Target: RNA 2',3'-cyclic phosphodiesterase from Hymenobacteraceae

Target sequence: MQDTVRLFVAAPLPEALKVYLDEARQEYTDDAVRHIPVQNLHLTLYFIGNVPVQEQGSIRETLRQVAQKHQPFTLELEQLEPGPKARLPRLVWARFRPNAAFTHLSQELTQVLSPTPPRQEKFIPHVTVCRFRKEGTVPRHLSIVAPVTEVLYPVNTLALWKSTLGSPHPVYSVLEEFPLGGE

Starting minibinder sequence: QLEDMTFQDLFEDLEDEILERMEKSGSGTATFSPKELEELAPYEPYFSPKEFREIFSEVAAMLGVDVDFDFSQ

Backbone model:
Amino acid sequence: MQDTVRLFVAAPLPEALKVYLDEARQEYTDDAVRHIPVQNLHLTLYFIGNVPVQEQGSIRETLRQVAQKHQPFTLELEQLEPGPKARLPRLVWARFRPNAAFTHLSQELTQVLSPTPPRQEKFIPHVTVCRFRKEGTVPRHLSIVAPVTEVLYPVNTLALWKSTLGSPHPVYSVLEEFPLGGE
Amino acid sequence: QLEDMTFQDLFEDLEDEILERMEKSGSGTATFSPKELEELAPYEPYFSPKEFREIFSEVAAMLGVDVDFDFSQ
């Protein structure tokens, strides 16, 4: 029997951004809305999936090498909005403006980690902050929450994350962080 | 047009839904009707119906959760 672990590559959020998002998402407080635990908030770069436990070492070395080749970058928050479909939303996400450094990092991670051609197309950087409960009545006319002043997300590291079963929600934990640019 | 979910967005959505149902049932079991699964399934730009069933089954197996659904009927 082969033990496996579920892994993904994501950037953790700085504390100031977590505080801002937690405050901003209060606009979406309702019985039908679940706020993602603050410790689970993340910016996804690449979903690895289930791998044998013994493959973690080569994955970590690959991530270290990729991180050394990419410089830190800064994302600019555009807004919080319901998605993916406005008329039938499943979540609320914080959307960041398109960013070439983010795209290039995500593309390289896909190229070095994917065993097959990627199915994923280029996407806008985002962090999921809420989900809607299926049994609740989804609020109508959900508003967009835009920052009054510039809100920045400095991305200085990428991290290897583990997803495990928990109650009442999954437990996402950082296994290792890899500084961008070798700082 | 933020209609595009990443693969991880979908995976996390399914994981969260399964865990919520397990907690609500109190038995460690989650049950989904075919209609409920259809409402969760992404359409063509993400996955085919076969791909969705395979991912959903894999997620349930990873969580060690018994789910009650039958895509073959």

All structures and binding outcomes described here are computed predictions rather than measurements.

## Variant 1

Is editing the binder with Met5Leu and Met62Glu a predicted upgrade for binding?

Result: No, it's a downgrade, and the starting design remains the running best. Met5, in the binder's opening loop, rests against target Pro84, while Met62 in helix 3 meets target Asn50. Shortening one and charging the other may disturb both contacts, but the variant cannot be placed reliably on the target.

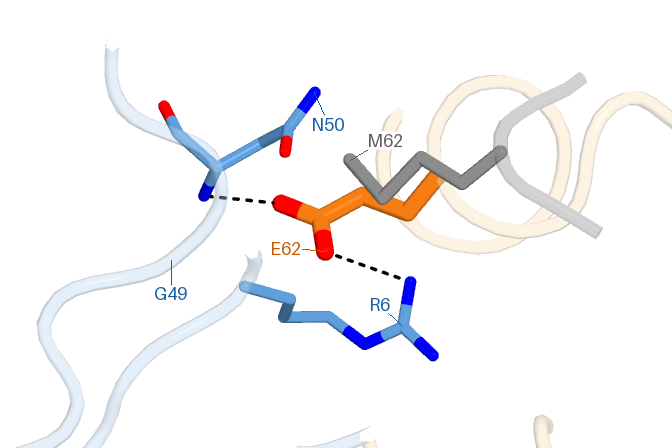
Met62Glu is shown with the old side chain gray, the new one orange, and target Arg6, Gly49 and Asn50 blue. Throughout, dashed lines are the polar contacts of just the one model drawn; the description keeps to bonds found in a majority of the models.

## Variant 2

Is the Phe7Lys, Val59Ile variant expected to lose affinity for the target?

Result: No, it gains predicted affinity, and both edits carry forward. In helix 1, Lys7 lies against target Phe47 as phenylalanine did. In helix 3, the larger Ile59 reaches target Leu165, where valine had no lasting contact. This added hydrophobic packing may help, though the binder also shifts and its Glu12 gains a hydrogen bond to target Tyr172.

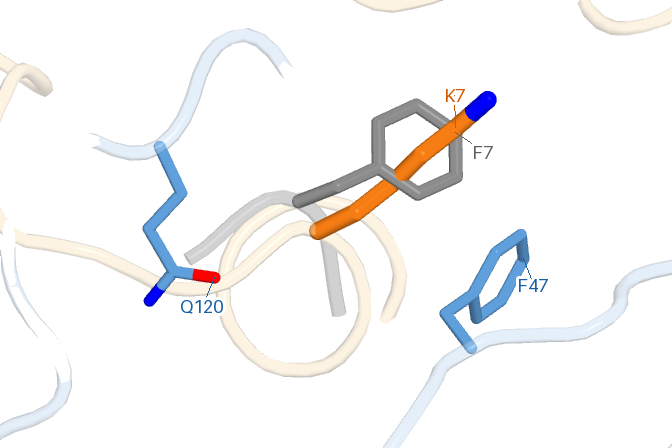
Phe7Lys is shown with target Phe47 and Gln120.

## Variant 3

Are Thr6Ser, Glu12Leu and Lys24His together favourable for predicted binding?

Result: No, strongly unfavourable. In the running best, loop residue Thr6 grazes target His126. Along helix 1, Glu12 bonds with target Arg131 and Tyr172, and Lys24 pairs with target Glu135. Leucine and a mostly neutral histidine are poor substitutes in salt bridges, which may explain why no dependable binding arrangement emerges.

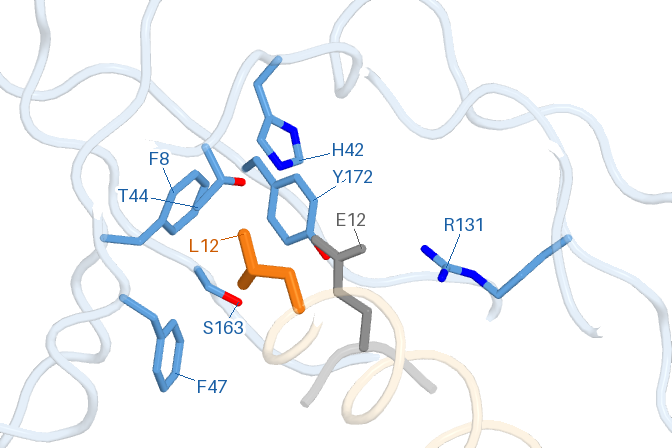
Glu12Leu is shown with target His42, Arg131 and Tyr172.

## Variant 4

Do Asp9Gln and Glu20Gly improve or worsen modelled binding?

Result: They worsen it. Asp9 in helix 1 hydrogen-bonds to target His126 and Thr128; glutamine keeps only the His126 bond and leans on target Leu91. Farther along, glycine gives up Glu20's contacts with target Arg133 and Lys134. Removing two acids near basic target residues is a plausible cost, and glycine may also loosen the helix.

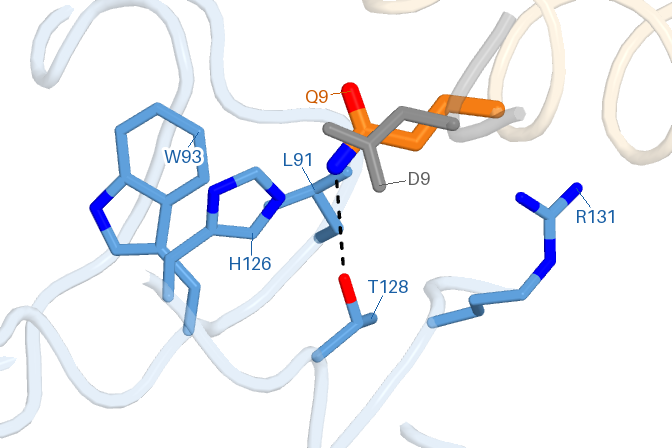
Asp9Gln is shown with target Leu91, His126, Thr128 and Arg131.

## Variant 5

Does the Asp9Gln, Ile59Leu variant weaken or strengthen the predicted association with the target?

Result: It weakens it. Binder Leu59 preserves the contact with target Leu165, but Gln9 lies against target Leu91 without aspartate's hydrogen bonds. Binder Asp13 and Glu17 also lose salt bridges to target Arg131 and Arg90, respectively. The lost polar contacts seem the likelier cause.

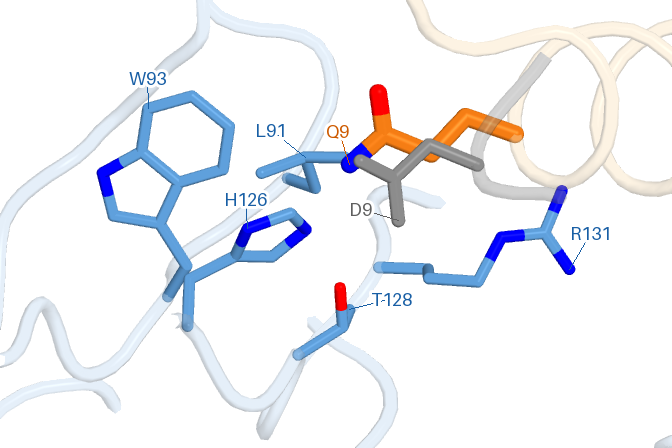
Asp9Gln appears among target Leu91, Trp93, His126 and Thr128.

## Variant 6

Is the Leu2Tyr, Asp4Gly variant predicted to improve on the running best?

Result: Yes, it's an improvement, and both loop edits carry forward. Tyr2 trades leucine's contact with target Arg90 for a light brush against target Pro84, and position 4 remains marginal to the interface. Nearby, binder Thr6 now meets target Thr44, and binder Asp9 meets target Leu91. Glycine's flexibility may let these neighbours settle, though neither edit is tested alone.

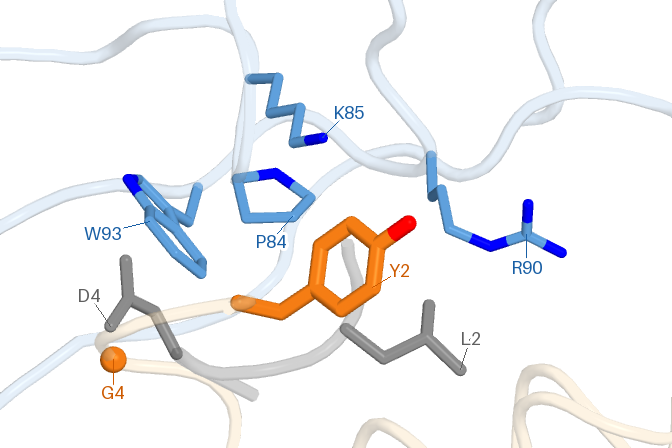
Asp4Gly and Leu2Tyr are shown with target Pro84, Lys85, Arg90 and Trp93.

## Variant 7

Is Thr6Ile with Ile55Gln an upgrade in computed binding?

Result: No, it's a large downgrade. Ile6 lacks threonine's hydroxyl and sits against target His126 instead of Thr44. The binder shifts, and its Glu12 loses the hydrogen bond to target Tyr172. Position 55 has no persistent target contact either way, although a polar residue there could unsettle helix 3.

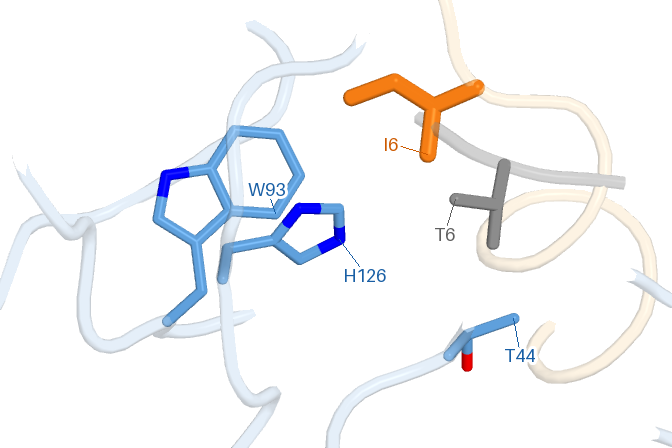
Thr6Ile is shown with target Thr44, Trp93 and His126.

## Variant 8

Does the Thr6Ser, Leu19Val, Met62Glu variant lose predicted affinity?

Result: Yes, predicted affinity is lost. Without threonine's methyl group, Ser6 only skims target Thr44. Val19 in helix 1 still grazes target Gly166, and Glu62 retains methionine's contacts with target Leu165 and Gly166. A looser loop may be responsible, as binder Asp9 and Glu12 also lose hydrogen bonds to target Thr128 and Tyr172, respectively.

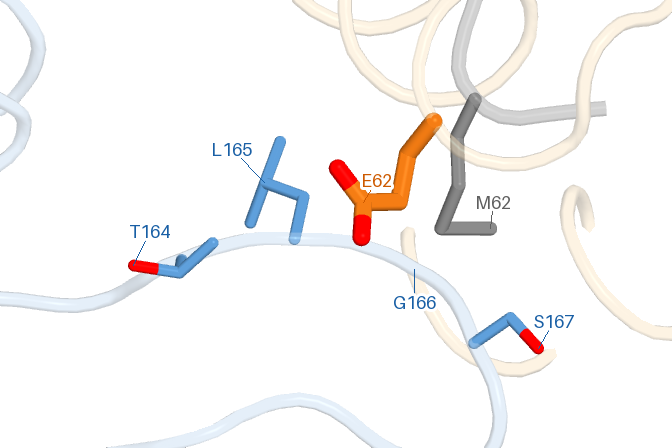
Met62Glu is shown with target Thr164, Leu165, Gly166 and Ser167.

## Variant 9

Are Met5Leu and Lys7Phe expected to be favourable for binding?

Result: No, markedly unfavourable. Leu5 gives up methionine's contact with target Pro84 and scarcely reaches target Trp93, while the restored Phe7 still meets target Phe47. The binder moves, separating its Thr6 from target Thr44. Branched leucine may fit this loop less well than flexible methionine, but losing Lys7 could also matter.

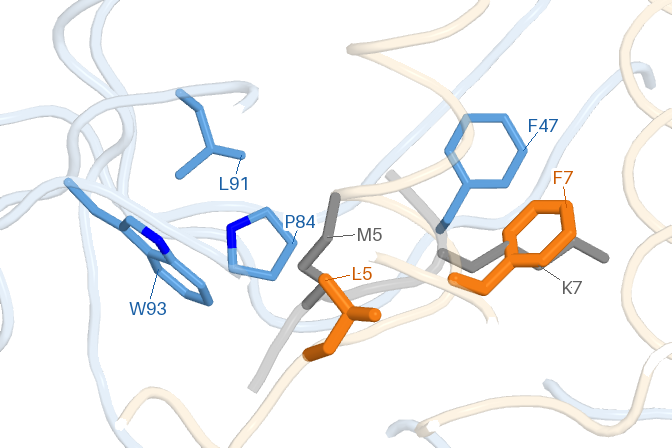
Met5Leu and Lys7Phe are shown with target Phe47, Pro84, Leu91 and Trp93.

## Variant 10

Do Tyr2Asn, Glu12Lys and Phe47Tyr in the binder improve or worsen predicted binding?

Result: They worsen it greatly, leaving the binder's placement uncertain. Binder loop residues Tyr2 and Phe47 have only faint target contacts in the running best, whereas Glu12 hydrogen-bonds to target Tyr172. The charge reversal is the main suspect, since it would put lysine near the positive target Arg131.

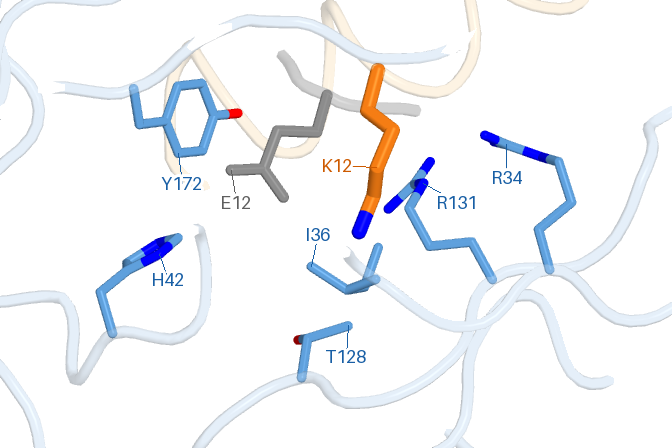
Glu12Lys, overlaid on the earlier design's pose, is shown with target Arg34, His42, Arg131 and Tyr172.

## Variant 11

Does the Gln8Arg, Glu15Arg variant weaken or strengthen the modelled association?

Result: It weakens it sharply. In helix 1, Gln8 nestles against target Phe8, Thr44 and Phe47, and Glu15 touches target Leu165. Two bulky, positive arginines may crowd these sites and repel an already basic surface. The variant yields no trustworthy bound structure in which to check this.

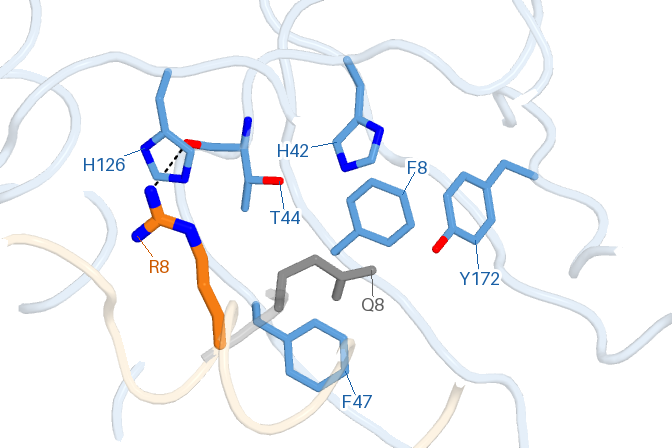
Gln8Arg is shown with target Phe8, Thr44, Phe47 and Tyr172.

## Variant 12

Is the Glu17Leu, Arg21Leu, Ile55Leu variant predicted to improve on the running best?

Result: No, it's roughly equal, and the edits are not kept. Leu17 in helix 1 loses the salt bridge to target Arg90 but still touches target Lys134. Binder position 21 stays off the interface, and Leu55 only brushes target Arg6 and Leu165. The salt bridge seems dispensable here, or is offset by binder Glu58 newly meeting target Leu165.

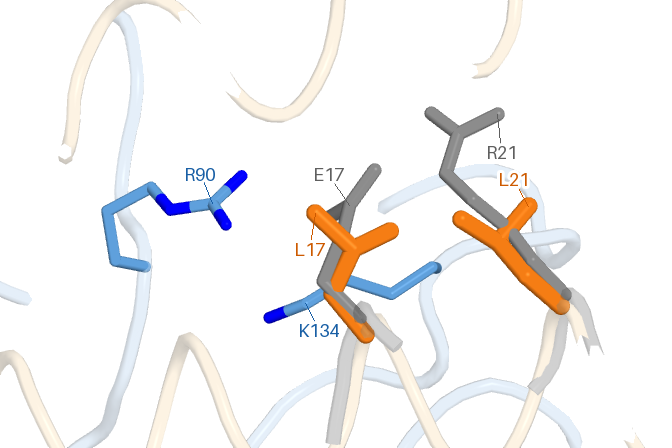
Glu17Leu and Arg21Leu are shown with target Arg90 and Lys134.

## Variant 13

Are Glu15His, Leu19Val and Met62Glu together a predicted upgrade for binding?

Result: Yes, they're an upgrade, and all three carry forward. His15 keeps the contact with target Leu165, adds target His169 and Pro170, and hydrogen-bonds to the backbone of target Gly166. Val19 meets target Ser167, while Glu62 stays against target Leu165 and Gly166.

Leu19Val and Met62Glu fare worse alongside Thr6Ser in variant 8, which points to histidine without isolating it. Its ring can both lie against this target loop and donate a hydrogen bond, something a charged glutamate side chain cannot do.

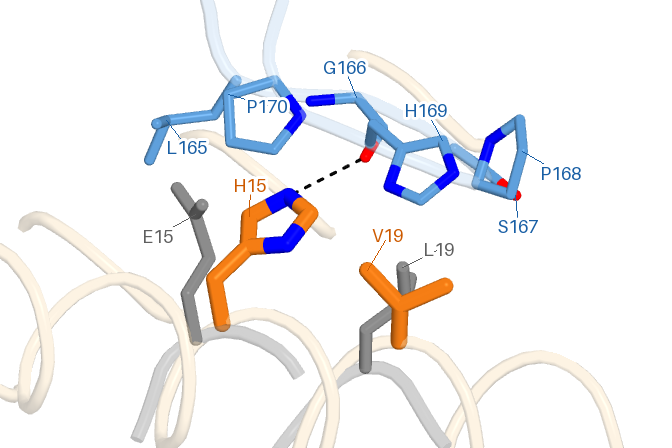
Glu15His and Leu19Val are shown with the target segment from Leu165 to Pro170.

## Variant 14

Is the Asp9Gln, Glu58Gln variant expected to lose affinity?

Result: Yes, much predicted affinity is lost. Gln9 retains hydrogen bonds to target His126 and Thr128, while Gln58 in helix 3 turns a salt bridge with target Arg6 into a hydrogen bond. Both positions keep their partners, suggesting that negative charge itself matters. Binder Met5, Thr6 and Glu20 also lose some packing.

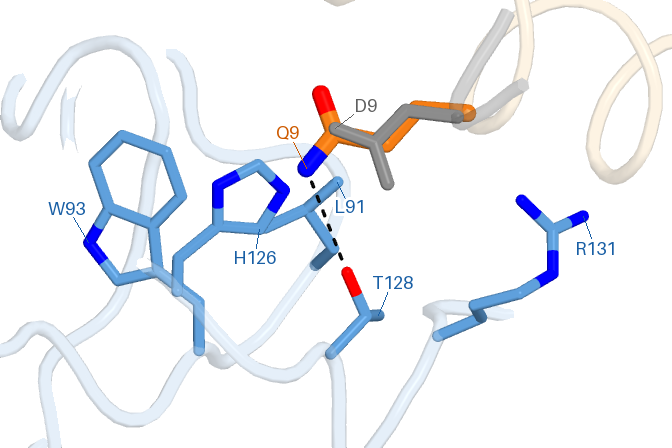
Asp9Gln is drawn with target Leu91, His126, Thr128 and Arg131.

## Variant 15

Are Glu17Leu, Ser27Thr and Asp68Lys favourable for computed binding?

Result: No, unfavourable. Leu17 touches target Lys134 as glutamate did, and binder positions 27, in a loop, and 68, in a strand, have no stable target contact before or after. These sites do not explain the decline. Elsewhere, binder Glu36 approaches the like-charged target Glu135 and binder Glu54 loses its bond to target Asn50, either of which might contribute.

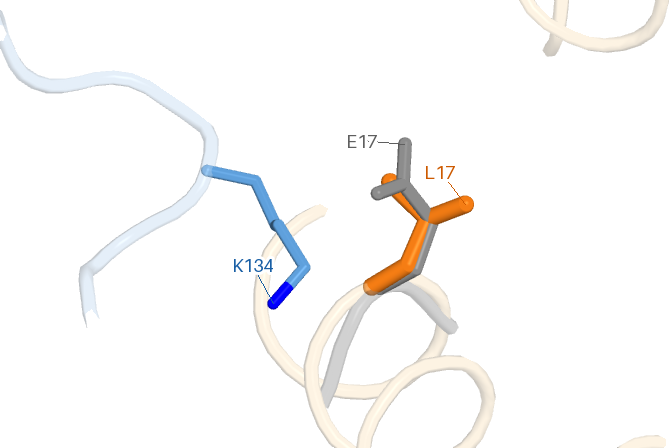
Glu17Leu is shown with target Lys134.

## Variant 16

Do Asp16Asn and Glu20Arg improve or worsen predicted binding?

Result: They worsen it substantially. Glu20 forms a salt bridge with target Arg34 and accepts hydrogen bonds from the backbone of target Lys134 and Glu135. Arginine exchanges these for a salt bridge with target Glu135. Asn16, also in helix 1, turns faint contacts into hydrogen bonds with target Arg34 and the Phe132 backbone. The new bonds apparently cannot compensate for removing two acids beside this basic patch.

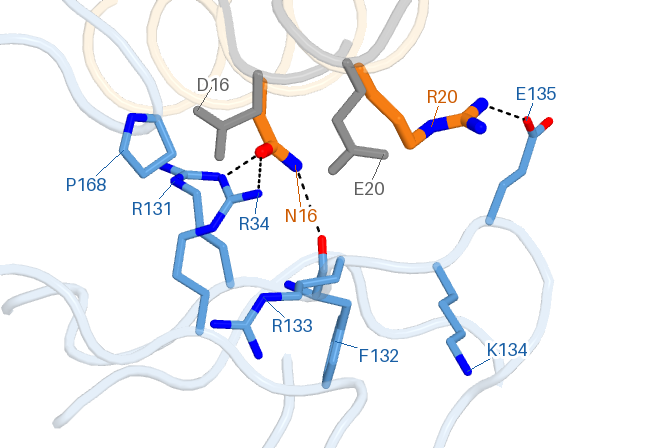
Glu20Arg and Asp16Asn are shown with target Arg34, Phe132, Arg133, Lys134 and Glu135.

## Variant 17

Does the Glu17Leu, Pro49Ala, Asp68Lys variant weaken or strengthen the predicted association?

Result: It weakens it. Leu17 loses touch with target Lys134, and binder Asp13 loses its salt bridge to target Arg131. Binder positions 49, in helix 3, and 68 remain outside the interface, so any effect from them is probably indirect. Variant 15 shares Glu17Leu and Asp68Lys, but neither variant separates their effects.

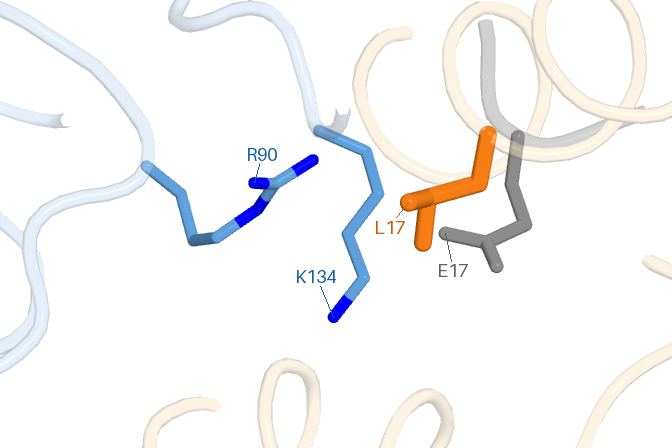
Glu17Leu is shown with target Arg90 and Lys134.

## Variant 18

Is the Met5Phe, Lys7Tyr, Phe71Leu variant predicted to improve on the running best?

Result: No, it's a step backward. Met5 spans target Pro84, Arg90 and Leu91, whereas Phe5 meets target Leu91 and Trp93. Tyr7 stays against target Phe47, and binder loop position 71 makes no lasting target contact either way. The rigid rings may displace nearby binder Asp9, which loses its hydrogen bond to target Thr128.

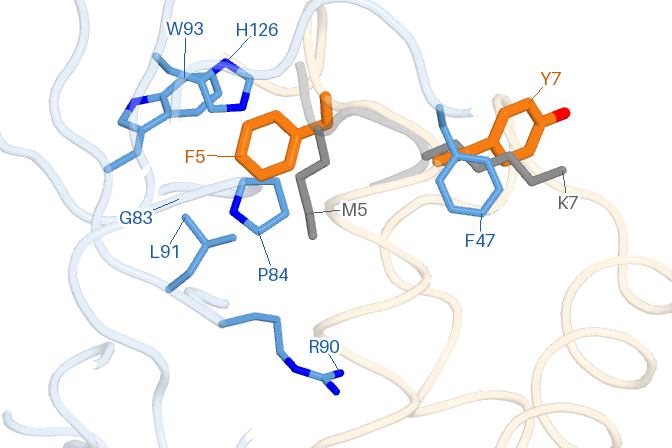
Met5Phe and Lys7Tyr are shown with target Phe47, Pro84, Arg90, Leu91 and Trp93.

## Which design is best overall?

Variant 13 is predicted to bind far better than the starting design, with a confidently modelled interface. It carries Leu2Tyr, Asp4Gly, Phe7Lys, Glu15His, Leu19Val, Val59Ile and Met62Glu.

Final sequence: QYEGMTKQDLFEDLHDEIVERMEKSGSGTATFSPKELEELAPYEPYFSPKEFREIFSEIAAELGVDVDFDFSQ

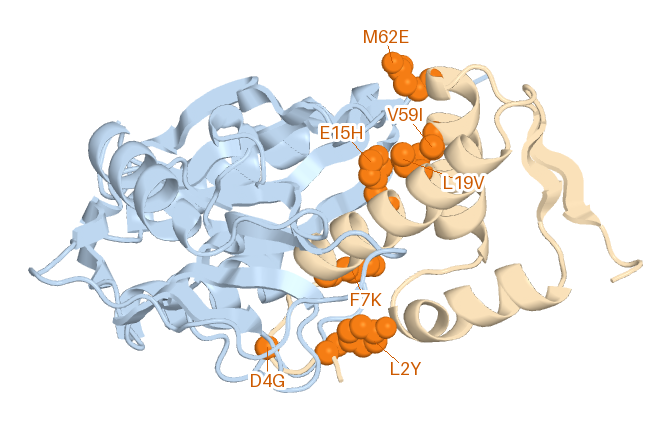
The final complex shows the target in pale blue and the binder in pale orange, with side chains that differ from the start as orange spheres.

## What does this target want from a binder?

The predictions favour an acidic face on helix 1. Binder Asp9 bonds to target His126 and Thr128, Glu12 to target Tyr172, Asp13 to target Arg90, Arg131 and Lys134, and Glu20 to target Arg34. From helix 3, Glu58 adds a salt bridge to target Arg6.

They also favour close packing around those acids. In the binder's opening loop, that means flexible Met5 against target Pro84 and Leu91, and Thr6 against target Thr44. Binder Lys7, Gln8 and Phe11 cover target Phe47, and position 7 need not be aromatic. The target's Leu165 to Pro170 loop suits a hydrogen-bonding ring at binder position 15 and branched hydrophobic side chains at 19 and 59.

The predictions disfavour variants that neutralise or reverse the acids at binder positions 9, 12, 20 and 58, put arginine at 8 and 15, or replace Met5 or Thr6. Every variant combines edits, so these preferences for individual positions remain inferences.